Tuning a nanobody against an archaeal prefoldin subunit

The target was prefoldin subunit beta, from Archaea: MEKISKELQEKIQHLQILEQNLQNLLMQKQAFQFELNETENALAEVKKTKEDIFKLVGSIMLKASKEEIEQELSQKKDILSLRTKSIEKQESQIREATEKLREEVLKKIK

The starting binder was a 114-residue nanobody: QVQLVESGGGLVQAGGSLRLSCAASGSISSLSSMGWYRQAPGKQRELVAAISFTGRTNYADSVKGRFTLSRDNAKNTVYLQMNSLKPEDTAVYYCNVISEGQYWGQGTQVTVSS

A model of the two together, with the target as the first chain:
Amino acid sequence: MEKISKELQEKIQHLQILEQNLQNLLMQKQAFQFELNETENALAEVKKTKEDIFKLVGSIMLKASKEEIEQELSQKKDILSLRTKSIEKQESQIREATEKLREEVLKKIK
Amino acid sequence: QVQLVESGGGLVQAGGSLRLSCAASGSISSLSSMGWYRQAPGKQRELVAAISFTGRTNYADSVKGRFTLSRDNAKNTVYLQMNSLKPEDTAVYYCNVISEGQYWGQGTQVTVSS
Repeated sequence: MEKISKELQEKIQHLQILEQNLQNLLMQKQAFQFELNETENALAEVKKTKEDIFKLVGSIMLKASKEEIEQELSQKKDILSLRTKSIEKQESQIREATEKLREEVLKKIK
Repeated sequence: QVQLVESGGGLVQAGGSLRLSCAASGSISSLSSMGWYRQAPGKQRELVAAISFTGRTNYADSVKGRFTLSRDNAKNTVYLQMNSLKPEDTAVYYCNVISEGQYWGQGTQVTVSS
């Protein structure tokens, strides 16, 4: 009786840990998705503009190379895409583990 | 490497104001977004406010109209002006920088007493 209660308690604690991990992943995913969207929008605007591009370095406005900014944004886009896909894979794995463990817990309540 | 140093936290009465600062040092890209998250005891960390490298801001619904985020690019610093503080705003506030990766500060405690 004590072993059964302890085993169930350990499974419930594991569910709580998995849920916390999932919420942390979802927060990370939202942050990277937002940054990816901003990066894609900025890249599209830089590609279509014919106006000079300036960046602020300290308190000074300096003319920036369109090609260098495009390359930096394109590299950032690629990295963020890979990170988002990696997070989605981790999310899927945690959701599957959570569902399996939840089913085990529900069976043992009876 | 990026180091983030938060300041400005403390104890304040409900209805009061605080101003948080986060200074970023090290190699930080001009294409970095910065912002604030918070975590109350027993709760998950949540977005409070962020400013993208494009200048767009995003606020949590619970803080809209009370909190204002601003950025000083010359100092690589973001400020969070918190007005009309409520006990529900009590949390550890974490500075965040995101570009190709994500960096966190150590956090600063904000406590709002009733």

The site was mostly helical. One stretch of the target offered hydrophobic Met27, Ala31, Phe32 and Phe34 alongside acidic Glu35 and Glu38, while another mixed greasy and charged side chains from Ile69 to Arg83. Numbering here runs sequentially along each chain, without an antibody scheme.

The nanobody's three binding loops shared this surface. CDR1 reached Glu35 and the region around Leu73, CDR2 surrounded Glu38, and CDR3 touched both helical stretches, while the framework covered Met27. Each mutant was built on the best design so far, the template, and compared with it. All structures and binding effects were computed, and would need confirming by experiment.

Predicted binding deteriorated sharply after Ser52Asp/Ile98Val, and no reliable pose emerged. The binder's Ser52 had hydrogen-bonded to target Glu38, so aspartate probably set two negative charges against each other. Valine also shortened a side chain that had rested on target Ala31, Phe32 and Glu35, and the two effects could not be separated.

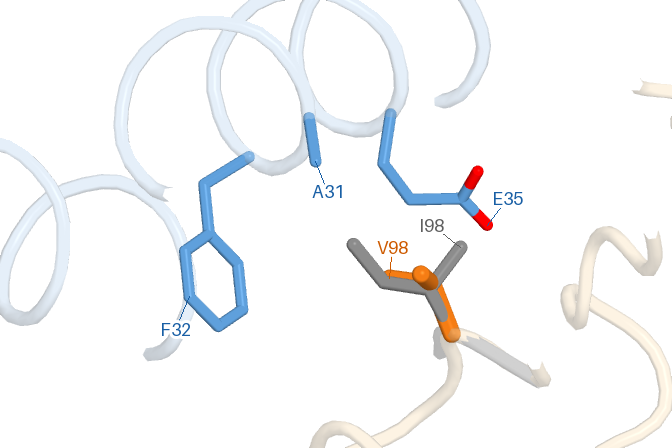
Ile98Val overlaid on the template's pose, with the old side chain gray, the new one orange, and target Ala31, Phe32 and Glu35 blue. These views use one predicted model apiece and draw its polar contacts as dashes; the description keeps to bonds found in a majority of the models.

For Ser52Asn/Phe53Trp, computed affinity declined steeply, leaving the binder's position uncertain. Its Phe53 had nestled among target Glu35, Glu38, Thr39, Ala42 and Leu73. Both substitutions added bulk, perhaps more than this closely fitted part of CDR2 could hold.

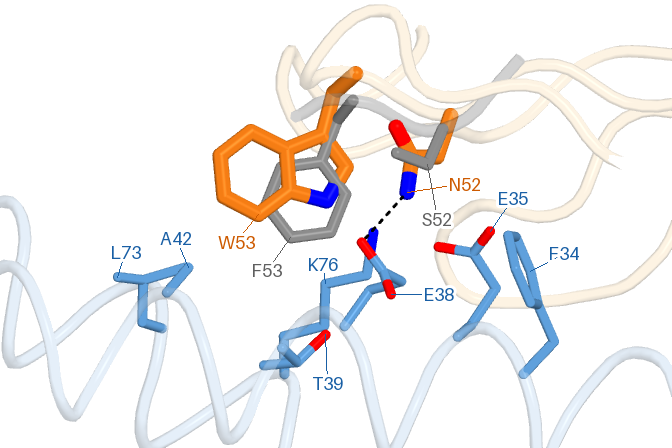
Ser52Asn/Phe53Trp near target Phe34, Glu35, Glu38, Thr39 and Ala42.

The Thr54Lys/Ile98Arg mutant was predicted to bind far less strongly, and could not be placed with confidence. Lysine removed the hydroxyl that had bonded to target Glu38, though its charge could suit that neighbor. Arginine seemed the harder fit, bringing a long, charged side chain to where isoleucine had met the target's nonpolar Ala31 and Phe32.

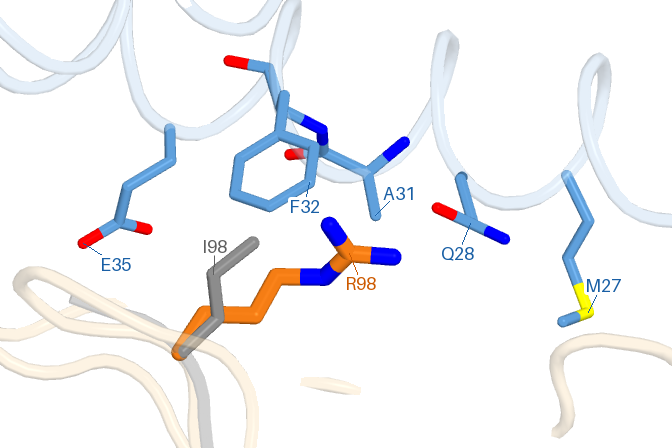
Ile98Arg overlaid on the template's pose near target Ala31, Phe32 and Glu35.

Assessed for target binding, Ser30Tyr/Leu31Phe in CDR1 was modelled as stronger than the template. Ser30 had made no lasting contact, whereas tyrosine lay against target Lys55 and hydrogen-bonded to the backbone of Leu56. Phenylalanine kept leucine's contacts with target Glu72 and Leu73 and its backbone hydrogen bond to Lys76, and also reached Ile69. Either ring may have helped by burying more surface. This mutant became the template.

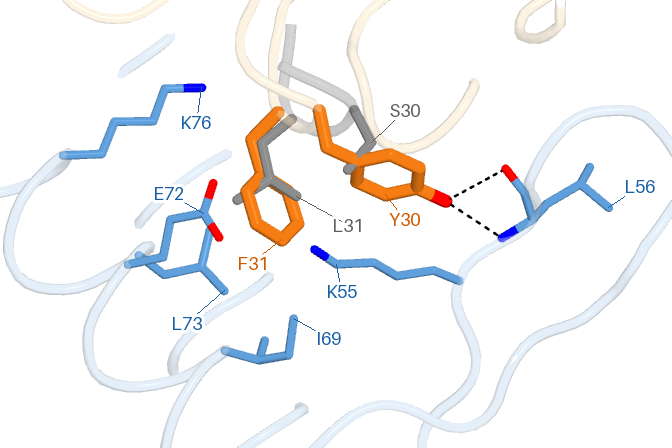
Ser30Tyr/Leu31Phe with target Lys55, Leu56, Ile69, Glu72, Leu73 and Lys76.

With Phe31Lys/Gly101Phe in place, the binder was expected to underperform the template. Lysine kept the backbone bond to target Lys76 but gave up the ring's packing, and the binder's Tyr30 lost its hold too. Phe101 spread over target Met27, Gln28, Ala31 and Phe32, where glycine had offered little, yet this apparently could not repay the losses in CDR1.

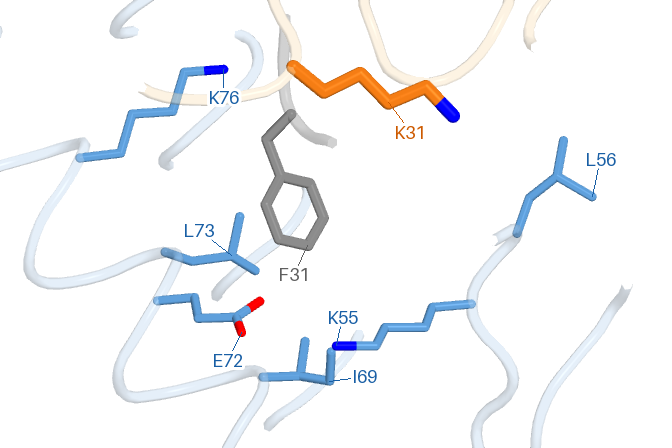
Phe31Lys beside target Ile69, Glu72, Leu73 and Lys76.

Modelled binding deteriorated greatly after Ser29Met/Ser33Arg, with no dependable pose. The binder's Ser29 had only grazed target Glu72, but Ser33 had hydrogen-bonded to Glu35. Although arginine complements glutamate in charge, it may have been too long for a gap that serine already spanned.

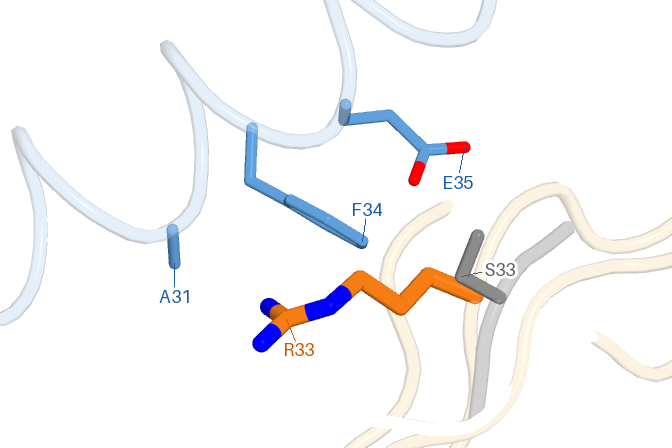
Ser33Arg overlaid on the template's pose near target Ala31, Phe34 and Glu35.

For Tyr30Ser/Ser33Thr, predicted affinity held about steady, and the template was retained. Serine largely let go of target Lys55 and Leu56, while threonine kept the bond to Glu35 and added contact with Phe34. Either the tyrosine contributed little, or small gains elsewhere offset its removal.

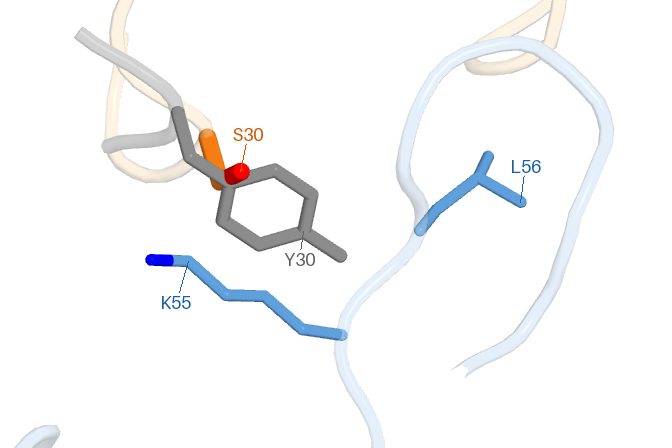
Tyr30Ser beside target Lys55 and Leu56.

The Thr54Arg/Gly101Arg mutant was predicted to bind more strongly, and became the template. Arg54 replaced a hydrogen bond to target Glu38 with a salt bridge and lay along Glu38, Asn41 and Ala42. Arg101 sat near the like charge of target Arg83, and some contacts vanished, including the bond from binder Tyr30 to Leu56. That made Arg54 the likelier source of the gain, though it was not tested alone.

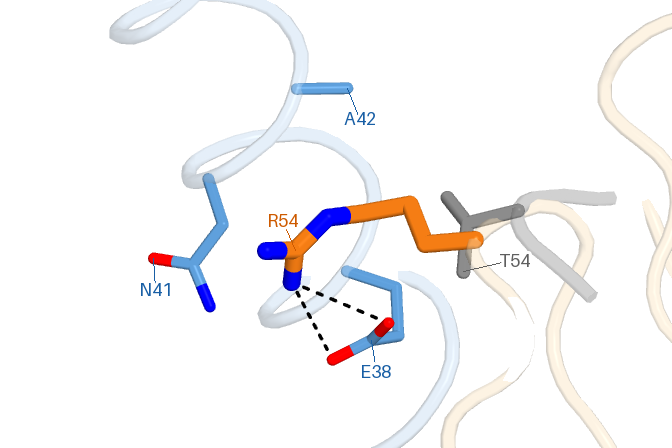
Thr54Arg with target Glu38, Asn41 and Ala42.

In computed binding to the target, Tyr30Val/Arg56Tyr was weaker than the template. Valine lost the contact with target Lys55, and position 56 traded its salt bridge to Glu38 for packing against Phe34. The binder also shifted, rearranging its framework contacts around target Asn24 and Met27. The new packing was probably a poor exchange for the charge pair.

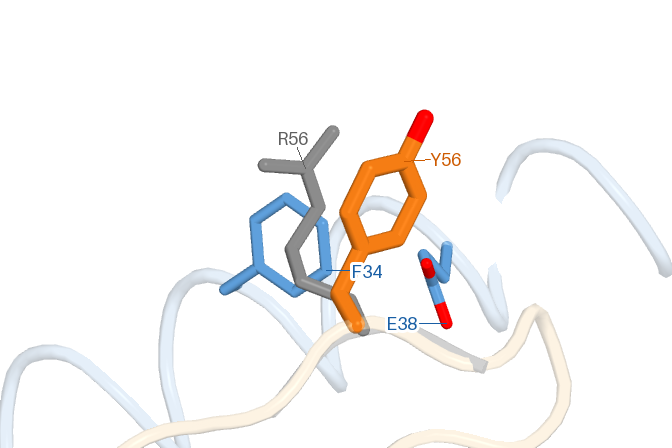
Arg56Tyr near target Phe34 and Glu38, with the old binder overlaid on the new pose.

With Phe31Ile/Ser33Arg in place, the binder fell far short of the template in the prediction, and its pose was unresolved. Isoleucine removed the ring that had reached target Ile69. Arginine at binder position 33 had now featured in two large losses, whereas threonine had been tolerated, suggesting limited room beside target Glu35.

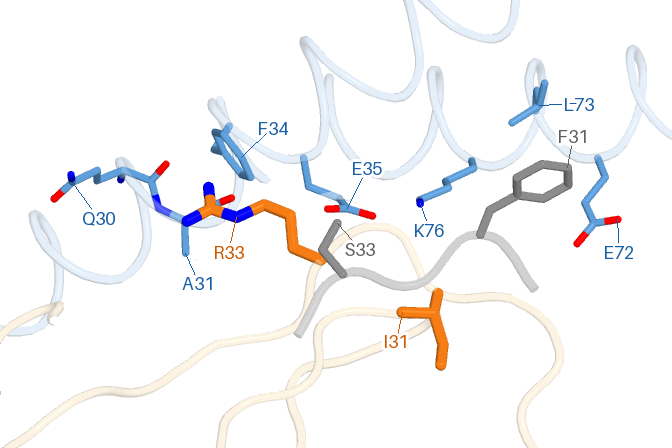
Phe31Ile/Ser33Arg overlaid on the template's pose near target Phe34, Glu35, Glu72 and Leu73.

Expected binding deteriorated severely after Ser52Arg/Phe53Leu, and no convincing complex formed in the model. The binder's Arg54 and Arg56 already paired with target Glu38, so another arginine may have crowded the spot while removing serine's hydrogen bond. Leucine also lacked the broad face that phenylalanine had presented to the helix.

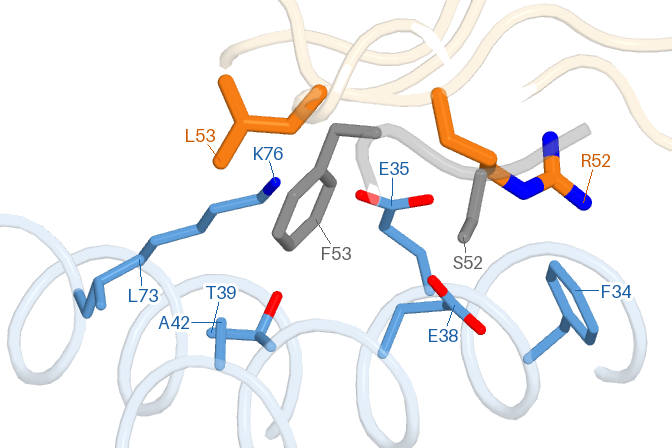
Ser52Arg/Phe53Leu near target Phe34, Glu35, Glu38, Thr39 and Ala42.

For Phe53Leu/Gln102Trp, modelled affinity declined sharply. Leu53 made no consistent contact with the target, and its neighbors Ser52 and Arg54 lost some packing. Tryptophan extended glutamine's contact with target Phe32 to Met27, Gln28 and Ala31. Extra coverage of that patch seemed unable to make up for a loosened CDR2.

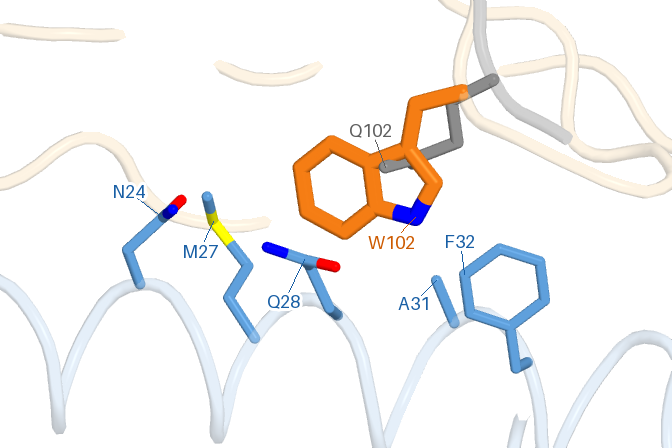
Gln102Trp with target Met27, Gln28, Ala31 and Phe32.

The Phe31Val/Phe53Arg mutant was predicted to bind much less strongly, with no trustworthy pose. It removed two rings at once, one from the target's Ile69 and Leu73 and the other from around Thr39 and Ala42. A short valine and a charged arginine were presumably poor replacements on those surfaces.

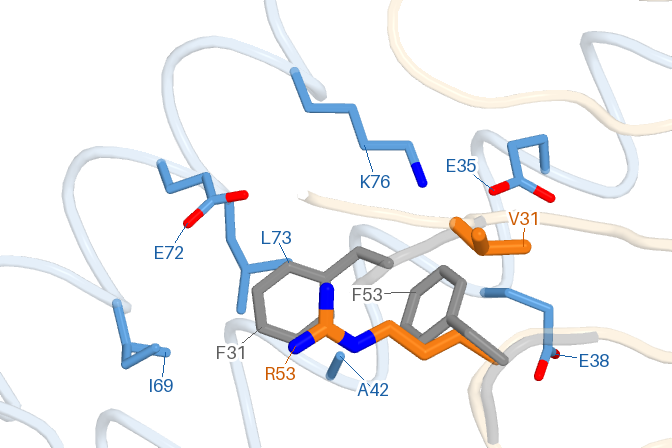
Phe31Val/Phe53Arg overlaid on the template's pose near target Glu38, Ala42, Ile69 and Leu73.

Target binding by Arg54Thr/Arg56Phe was computed to be far weaker than the template's, and the binder could not be reliably positioned. Both side chains that had formed salt bridges with target Glu38 were gone. Threonine had served at position 54 in earlier templates, which pointed toward the change at 56, or the combined loss of charge.

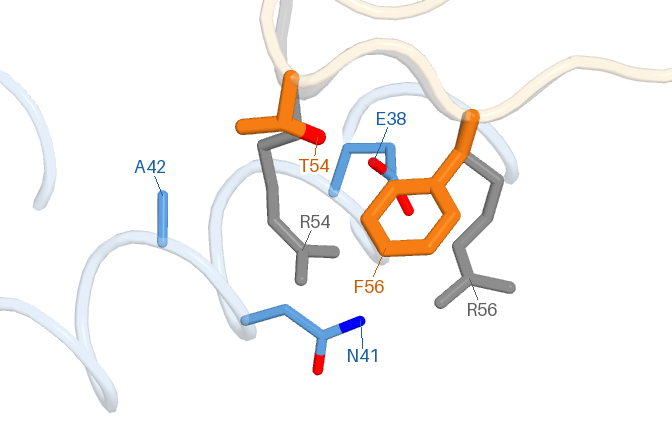
Arg54Thr/Arg56Phe overlaid on the template's pose near target Glu38, Asn41 and Ala42.

With Ile98Val/Ser99Tyr in CDR3, the binder was predicted to outbind the template, and both substitutions were kept. Ser99 had hardly reached the target, but tyrosine lay against Lys76 and hydrogen-bonded to Glu72. Valine retained target Phe32 and Glu35 while losing Ala31, and binder Phe53 lost its contact with Glu35. Tyrosine's reach plausibly outweighed these losses. The tolerance of valine here also suggested that Ser52Asp had driven the first mutant's decline.

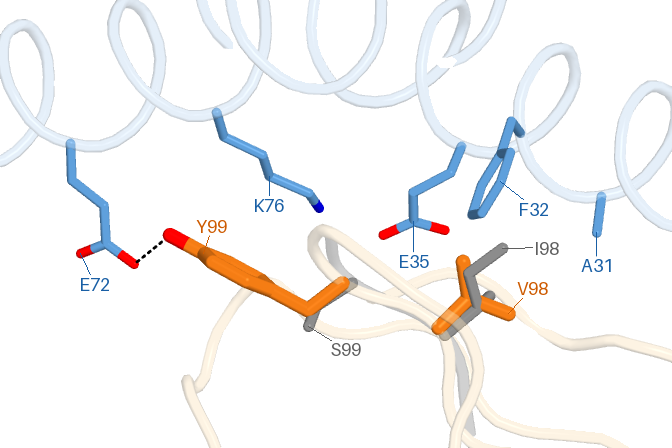
Ile98Val/Ser99Tyr with target Ala31, Phe32, Glu35, Glu72 and Lys76.

Computed binding deteriorated heavily after Phe53Asn/Tyr99Val, leaving no clear pose. Small, polar asparagine was unlikely to reproduce the ring's packing against target Glu38, Thr39 and Ala42, and valine had no hydroxyl to offer Glu72.

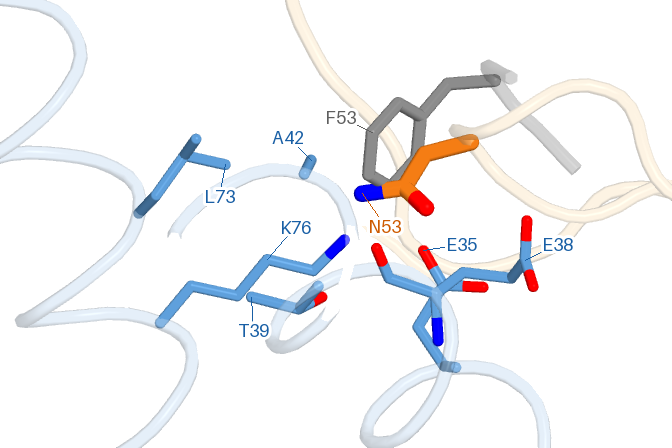
Phe53Asn overlaid on the template's pose near target Glu38, Thr39 and Ala42.

For Ser52Arg/Gln102Trp, predicted affinity declined drastically, and the pose was too uncertain to show new contacts. Tryptophan had found room by target Phe32 before, albeit in a much weaker predicted binder. Suspicion therefore fell more on replacing the small serine that had touched target Phe34 and bonded to Glu38.

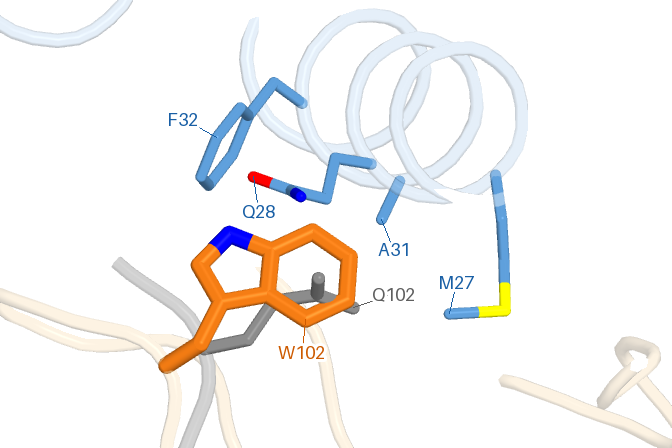
Gln102Trp overlaid on the template's pose near target Met27, Gln28, Ala31 and Phe32.

The best design overall carried Ser30Tyr/Leu31Phe/Thr54Arg/Ile98Val/Ser99Tyr/Gly101Arg. It had a confidently modelled interface and was predicted to bind far better than the starting nanobody.

Its sequence was: QVQLVESGGGLVQAGGSLRLSCAASGSISYFSSMGWYRQAPGKQRELVAAISFRGRTNYADSVKGRFTLSRDNAKNTVYLQMNSLKPEDTAVYYCNVVYERQYWGQGTQVTVSS

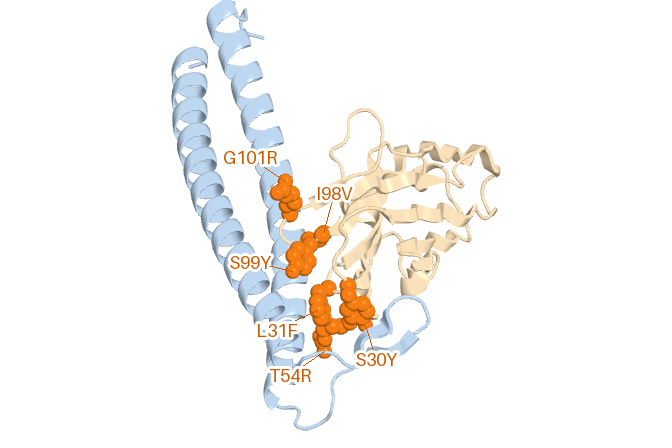
The final complex, with the target pale blue, the binder pale orange and the side chains that differ from the start as orange spheres.

Against this target, the predictions favored a CDR2 built around target Glu38: a small hydrogen-bonding serine at binder position 52, phenylalanine at 53, and arginines at 54 and 56 for salt bridges. Position 33 suited serine or threonine, bonded to target Glu35. On the other helical stretch, they favored aromatic reach, with binder Phe31 against Ile69 and Leu73 and binder Tyr99 against Glu72 and Lys76. A branched hydrophobic residue at 98 met target Phe32, and the framework's Tyr37, Arg45 and Trp104, never varied, covered Met27. The case for the binder's Tyr30 and Arg101 was less clear.

Because substitutions came in pairs, these individual roles remained inferences. Still, every mutant that altered binder Ser52 or Phe53, or put arginine at 33 or 98, was predicted to bind far worse, and those that gave up Phe31 or Arg56 also lost ground. The predictions favored keeping those anchors over trading them for aromatic bulk at 101 or 102, and adding positive charge near a target glutamate only where the side chain had room to fit.